# Designing a nanobody against a JAB domain protein

The target is a JAB domain-containing protein from Burkholderiaceae.

Target sequence: MSKCYLTAFGHVELTDDVLDTLYRYRQIKATSSEAGGQLFARFDADRMVILCATEPTTKSRRGRTFFWPSRRDEQQEIEALFADGLHYVGDWHSHPESFPEPSSADIDKIQGIYGNSKHDLNCMMMLIVGTSETAEGIWFGSVSEDGLHPAKLVE

Starting nanobody, numbered sequentially rather than by an antibody scheme: QVQLQESGGGSVQAGGSLRLSCVASGSISSNYIMDWYRQAPGKQRELVAGIESSGIALYGDFVKGRFTISRDNAKNTVYLQMDSLKPEDTAVYYCAAIRWSAESGFRQYWGHGTQVTVSS

Predicted complex (target, then binder):
């Protein structure tokens, strides 16, 4: 079942395929590594539909953590998914707790991406998947220069 | 509110060139991603190219270096230079302007389209 959120900049849908991907990377075991990737969307007349959450490209870097230092791999992914008709709209990553909340490090990282991505105007989406499959197991929101704007699940 | 008007379509022989223009009624300089889409009869609309406010250009897979998107913010205009045209490029081409911000929310505006016909 897809999920629809009301964000600071309007309605956003997460498709079933995106949710399936996020749930595969939950840190259920004590040894589970942090995972992360980028979010890609198509735009309907009245909302954003996030259709793709990319997976960690390899597990060799940083012992299963997301590769943060290289913008080249991320830019190549942005170009490749745009060639398939999708726009980059934000990032996702996992947390080991059931009901995730953004850390200060999460906020700093996304604001750094936002500052380097002037072309995305004013906002980037951020999604954090915890271990719970309930609605509270996903934290979703937008990040701007003015701060963090949590989204509200509608369906 | 942005209104978009495409122009520059027409008929051309395979191998020829056309330049499409999209004029916006408002400023597109700082807050909009500008896309070109196309739709052939009986097919779904597909993303051709996009250009961000910074000038970064992105292209659909089938473009293969044949098209170039650009923008002139002073004229509120986005261009699509189409070279080495093929019959498969025959479609209605649509300009779209996309923005999202915490203050304005998500907004997407579409032009009415301009026909491109490529004869073999």
């Amino acid at each position: 079942m897809s999920k629809c959120y009301l964000t600071a900049f309007g309605h956003v849908e997460l498709t079933d395929d995106v949710l399936d991907t996020l749930y595969r990377y939950r840190q259920i075991k004590a040894t589970s590594s942090e995972a992360g990737g980028q979010l890609f969307a198509r735009f309907d007349a009245d909302r954003m539909v996030i259709l793709c959450a990319t997976e960690p490209t390899t597990k060799s870097r940083r012992g299963r953590t997301f590769f943060w230092p290289s913008r080249r791999d991320e830019q190549q992914e942005i170009e490749a998914l745009f060639a398939d008709g999708l726009h980059y709209v934000g990032d996702w990553h996992s947390h080991p707790e059931s009901f995730p909340e953004p850390s200060s490090a999460d906020i700093d990282k996304i604001q750094g991406i936002y500052g380097n991505s002037k072309h995305d105007l004013n906002c980037m989406m951020m999604l954090i998947v915890g271990t719970s499959e309930t609605a509270e197991g996903i934290w979703f929101g937008s990040v701007s220069e003015d701060g963090l704007h949590p989204a509200k699940l509608v369906e | 509110q942005v209104q978009l008007q495409e122009s520059g379509g027409g008929s051309v022989q395979a191998g020829g060139s056309l330049r499409l223009s999209c004029v916006a009624s408002g400023s597109i300089s700082s807050n909009y991603i500008m896309d070109w889409y196309r739709q052939a009869p009986g097919k779904q609309r597909e993303l051709v190219a996009g250009i961000e406010s910074s000038g970064i250009a992105l292209y659909g897979d089938f473009v293969k270096g044949r098209f170039t998107i650009s923008r002139d913010n002073a004229k509120n205009t986005v261009y699509l230079q189409m070279d080495s045209l093929k019959p498969e490029d025959t479609a209605v081409y649509y300009c779209a302007a996309i923005r999202w911000s915490a203050e304005s929310g998500f907004r997407q505006y579409w032009g009415h389209g301009t026909q491109v016909t490529v004869s073999s």

All structures and binding changes described here are a computational model's predictions, not experimental observations.

## Step 1: L58R and A102R

Do the nanobody mutations L58R in CDR2 and A102R in CDR3 improve binding?

Result: Yes, predicted binding improves, and this variant becomes the incumbent, the design that subsequent mutations must beat.

Where A102 only grazed the target, R102 forms a salt bridge with target D146 and a hydrogen bond to target H149. R58 keeps leucine's contact with target F82 and trades E79 for I78 on the same helix. The new charge pair is a plausible benefit, but this step cannot separate the mutations.

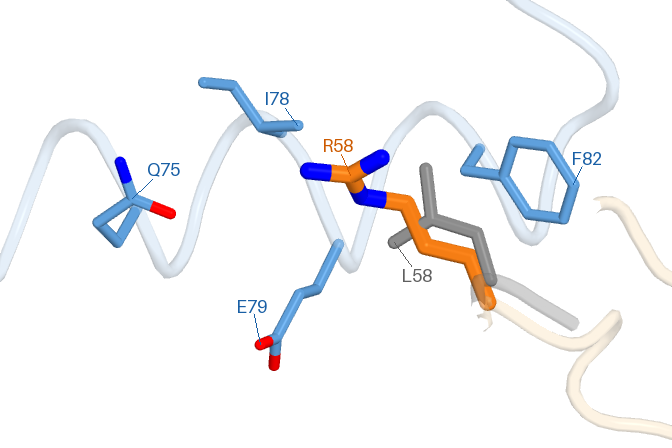
L58R beside target Q75, I78, E79 and F82, with the old side chain gray, the new one orange and target residues blue. Only one of the repeated predictions is pictured each time, with dashes for its possible hydrogen bonds; the description keeps to bonds found in a majority of the models.

## Step 2: S53N

Does S53N in CDR2 make binding tighter, looser or the same?

Result: About the same in the model, so the incumbent stays.

Binder S53 hydrogen-bonds to target D120 through both backbone and side chain. Asparagine keeps only the backbone bond, which suggests that the serine hydroxyl adds little.

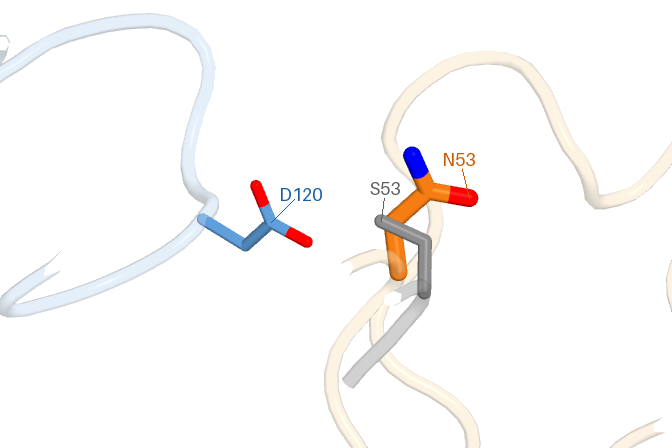
S53N next to target D120.

## Step 3: S53V

Is S53V, at the same position, likely to gain or lose affinity?

Result: It is predicted to lose affinity, and S53 remains.

Valine holds neither bond to target D120 and finds no lasting contact in exchange. Since asparagine is tolerated, the trouble may be a branched, nonpolar group sitting beside a carboxylate and disturbing the backbone bond.

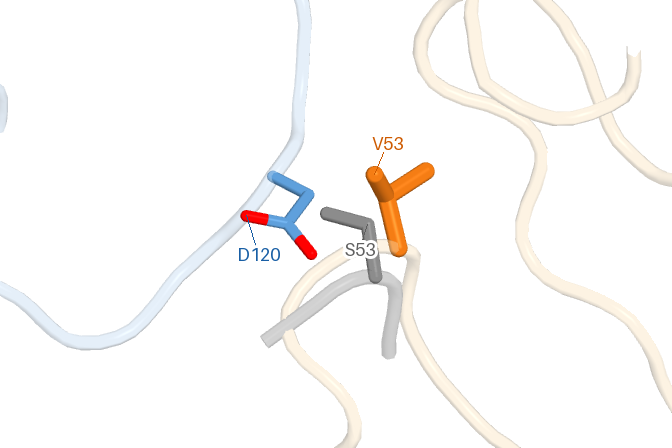
S53V next to target D120.

## Step 4: I98P and R102E

Do I98P and R102E, both in CDR3, strengthen binding?

Result: No, predicted binding worsens, and both are discarded.

Glutamate at binder position 102 gives up the salt bridge and the bond to target H149, placing a negative charge near target D146. Binder P98 still touches target F43, but binder I33 and W100 lose target L121. Charge repulsion is a likely cost, though proline may also distort the loop.

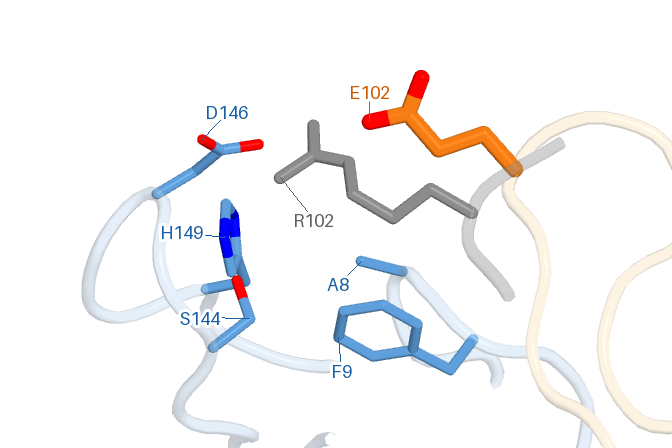
R102E among target A8, F9, S144, D146 and H149.

## Step 5: E52Y and F106L

What is your verdict on E52Y in CDR2 with F106L in CDR3: tighter, looser or the same?

Result: Roughly the same by prediction, leaving the incumbent unchanged.

Binder position 52 switches its contact from target D120 to H87. Binder L106, like phenylalanine, lies against target F43 and R47 and keeps a backbone hydrogen bond with target F9. Each mutation may be neutral, or their effects may cancel.

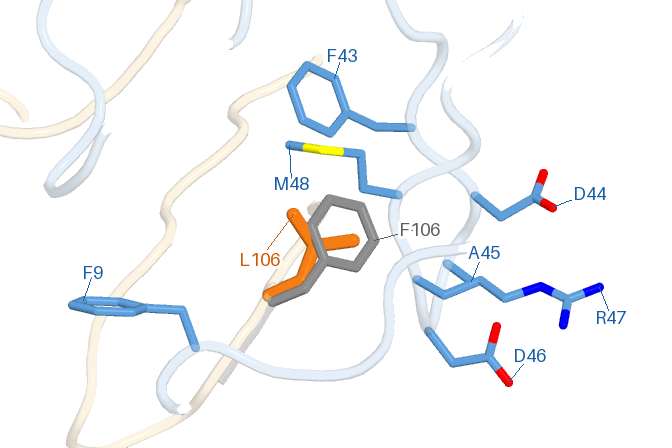
F106L near target F9, F43, R47 and M48.

## Step 6: E52Y and W100F

Would you expect E52Y with the CDR3 mutation W100F to gain or lose affinity?

Result: A gain is predicted, and both join the incumbent.

Binder Y52 stays against target D120, now without a like charge, and both touches and hydrogen-bonds to target H87. At binder position 100, the smaller ring keeps target L121 and exchanges F9 and C123 for F43. Charge relief and a better hydrophobic fit could each help; neither mutation is tested alone.

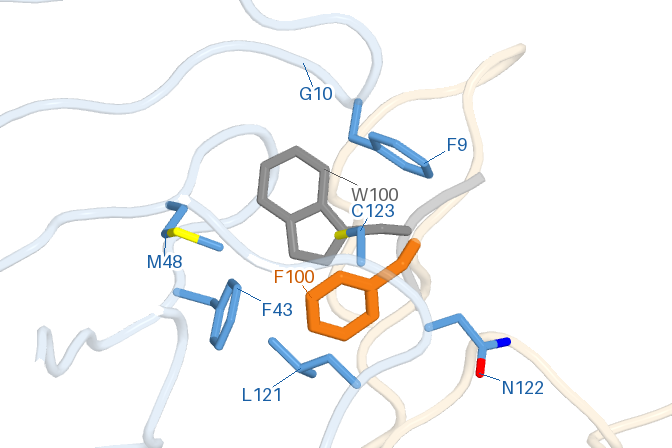
W100F among target F9, F43, L121 and C123.

## Step 7: Y52G and F100W

Does combining Y52G with the reversal F100W improve binding?

Result: No, modelled binding is worse, so Y52 and F100 stay.

Glycine has no side chain to reach target H87 and only skims target D120. The binder's tryptophan leaves target F43 for F9 and N122. Binder S53 gains a backbone bond with target D120, apparently too little to offset the lost aromatic contacts.

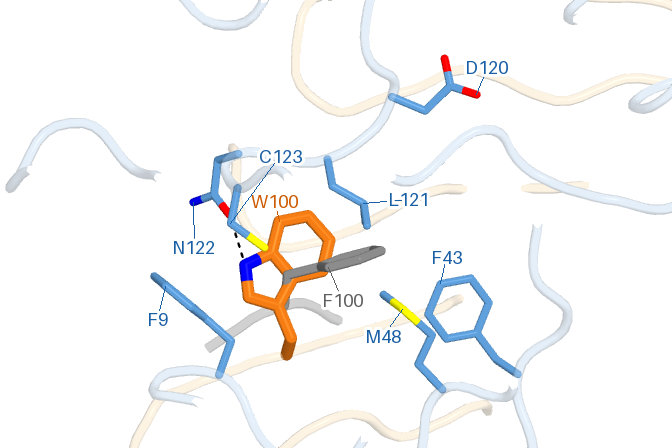
F100W among target F9, F43, L121 and N122.

## Step 8: I56L

Is binding tighter, looser or unchanged with I56L in CDR2?

Result: Looser, the model predicts, and I56 is retained.

Isoleucine rests against target K118, whereas leucine meets target D120. Lysine's long hydrocarbon stem may be a better neighbor for a nonpolar group than aspartate is, so even a change in branching can matter.

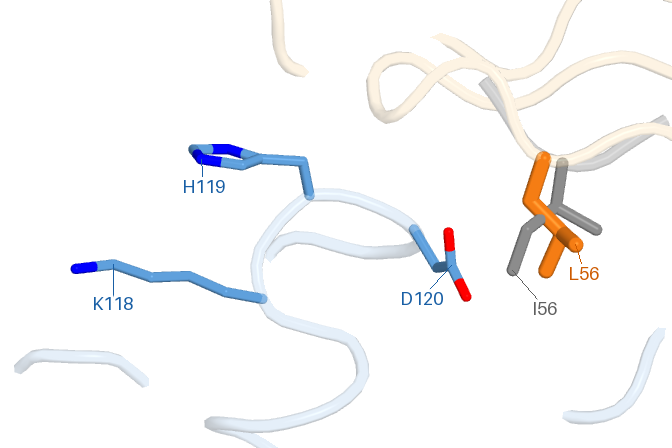
I56L beside target K118, H119 and D120.

## Step 9: S54N and F106L

Is affinity likely to rise or fall with S54N in CDR2 and F106L in CDR3?

Result: It is predicted to rise, and both mutations carry forward.

Binder position 54 remains at the fringe, shifting from target H119 toward S117 and D120. Binder L106 keeps the backbone bond with target F9 but gives up side-chain contact with target residues 9 to 12, settling against F43, D46, R47 and M48. Binder I33, F100 and Q108 gain contacts with target F43, M48 and A45, respectively. Leucine may let its neighbors fit closer, but F106L is also part of the neutral pair in step 5, so the credit is uncertain.

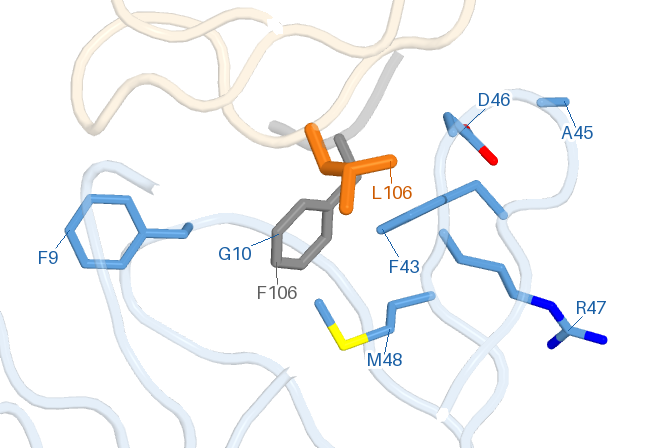
F106L near target F9, F43, D46, R47 and M48.

## Step 10: I98E and G105M

Do the CDR3 mutations I98E and G105M help binding?

Result: No, predicted binding is far worse, and the incumbent stands.

The model cannot place this variant reliably, so its contacts are unknown. In the incumbent, I98 leans on target F43 and G105 lightly brushes target F9 and G10. Burying a charge against F43 could be costly, as could replacing a flexible glycine with a long side chain.

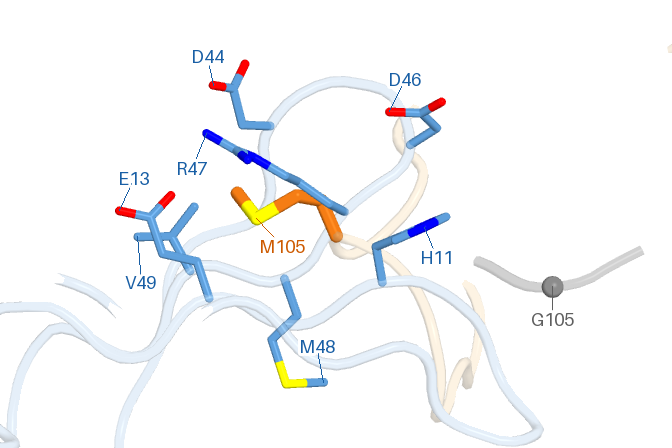
G105M laid onto the incumbent's pose, near target H11, D46, R47 and M48.

## Step 11: Y59W and S101T

How would you call Y59W in CDR2 with S101T in CDR3: tighter, looser or the same?

Result: Looser in the prediction, so neither is kept.

Both binder positions stay peripheral, 59 near target F82 and A83, and 101 near target A8, F9 and N122. Elsewhere, binder Q108 loses its backbone bond and contact with target A45. The added bulk may act indirectly, but the local contacts do not explain the loss.

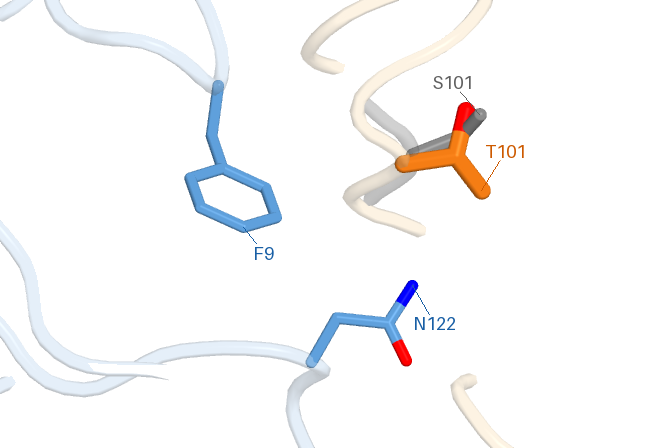
S101T near target F9 and N122.

## Step 12: R99I

Should R99I in CDR3 gain or lose affinity?

Result: It gains predicted affinity and enters the incumbent.

Neither side chain makes lasting contact with the target. Binder N31 moves its hydrogen bond to the backbone of target N122, while binder F100 loses its bond to that residue and its contact with target M48. These shifts offer no clear explanation; an effect on loop shape is possible.

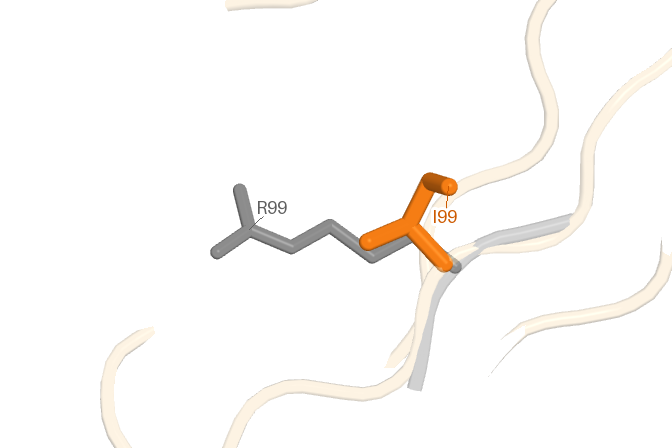
R99I, with no target residue close enough to draw.

## Step 13: R58P and Y59L

Do the adjacent CDR2 mutations R58P and Y59L improve binding?

Result: No, computed binding is far worse, and both are dropped.

Binder P58 still touches target F82, with E79 replacing I78, and L59 stays peripheral. Farther away, binder N31 loses its bond to target N122, and binder N54 and D61 lose contacts with target D120 and A83, respectively. Proline restricts the backbone and might displace the whole segment, though losing the tyrosine could also contribute.

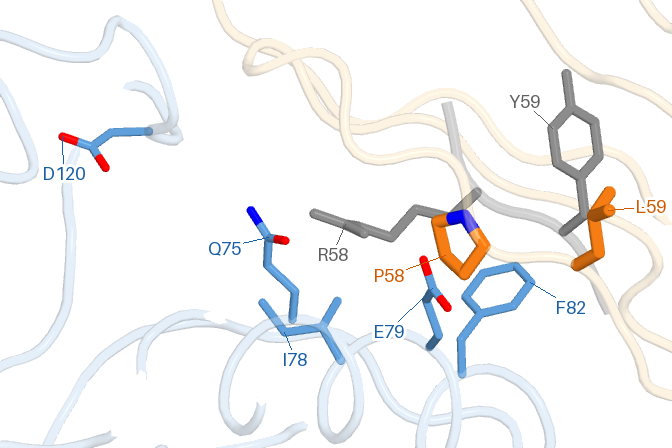
R58P and Y59L with target I78, E79, F82 and D120.

## Step 14: D35T and L106W

Do D35T in CDR1 and L106W in CDR3 leave binding tighter, looser or the same?

Result: Looser, according to the model, so the incumbent holds.

Threonine loses the hydrogen bond from binder D35 to target H87, and binder Y52 also leaves that histidine. Binder W106 reaches target L121 but abandons D46 and R47, and its bond to target F9 is no longer between backbones. Either the disruption around H87 or the larger ring could be responsible.

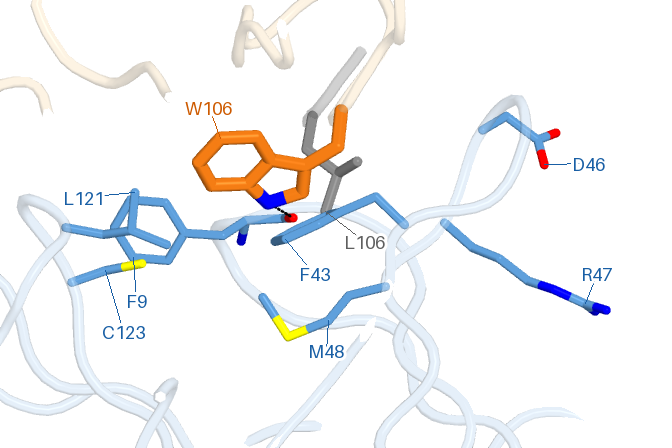
L106W among target F9, F43, M48 and L121.

## Step 15: R58L

Is the CDR2 reversal R58L likely to gain or lose affinity?

Result: A loss is predicted, and R58 stays.

This mutation isolates position 58. Both side chains touch target I78 and F82, so those contacts do not explain the difference. With leucine, however, binder N31, N54 and Q108 lose hydrogen bonds to the target backbone, suggesting that arginine helps seat the nanobody as a whole.

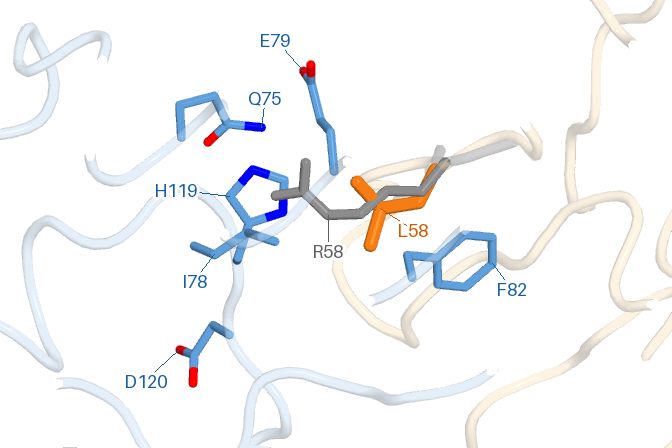
R58L beside target Q75, I78, E79 and F82.

## Step 16: N54D

Does N54D in CDR2 improve binding?

Result: No, predicted binding is far worse, and N54 is retained.

In the incumbent, N54 now hydrogen-bonds to the backbone of target H119 and rests against target D120. Aspartate makes only glancing contact there. Its shape is similar, but it lacks the amide hydrogen-bond donor and probably repels D120, a problem that neither serine nor asparagine faces.

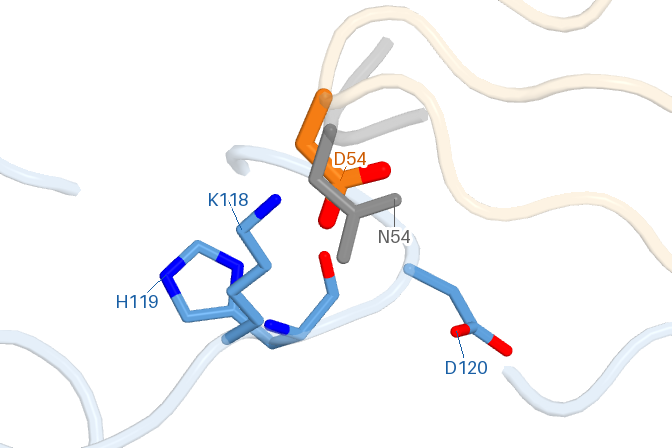
N54D beside target K118, H119 and D120.

## The final design

The best design is the incumbent from step 12, predicted to bind far better than the start. It carries E52Y, S54N, L58R, R99I, W100F, A102R and F106L.

Final sequence: QVQLQESGGGSVQAGGSLRLSCVASGSISSNYIMDWYRQAPGKQRELVAGIYSNGIARYGDFVKGRFTISRDNAKNTVYLQMDSLKPEDTAVYYCAAIIFSRESGLRQYWGHGTQVTVSS

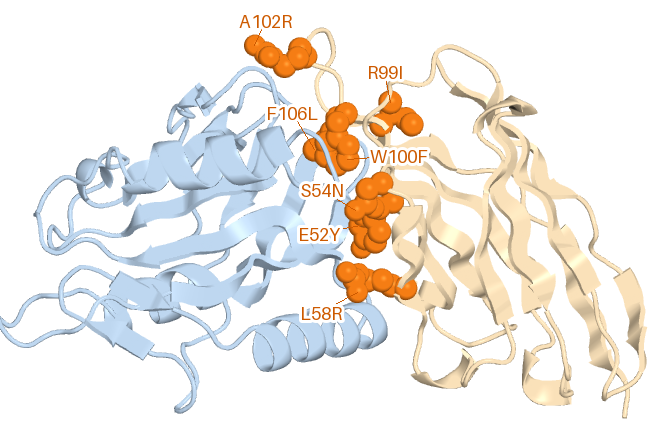
The final complex, with the target pale blue, the binder pale orange and side chains that differ from the start as orange spheres.

## What this target wants

The predictions favor hydrophobic cover for the target patch around F43, M48 and L121, supplied by binder I33, I98, F100 and L106. Backbone hydrogen bonds from binder L106 and Q108 to target F9 and A45 flank this patch. Variants that introduce tryptophan at 100 or 106, or proline or glutamate at 98, fare worse, though always alongside another mutation.

Around target H87, the favored binder offers a hydrogen-bonding aspartate at 35 and a tyrosine at 52. Near target D120, the model prefers neutral polar residues, serine or asparagine at binder position 53 and asparagine at 54, along with isoleucine over leucine at 56. It favors arginine at binder position 102, opposite target D146, and at 58, which joins framework L47 against target F82.

Above all, the predictions argue against adding negative charge near target D120 or D146. They also disfavor valine at binder position 53 and, strongly, the pairs I98E with G105M and R58P with Y59L.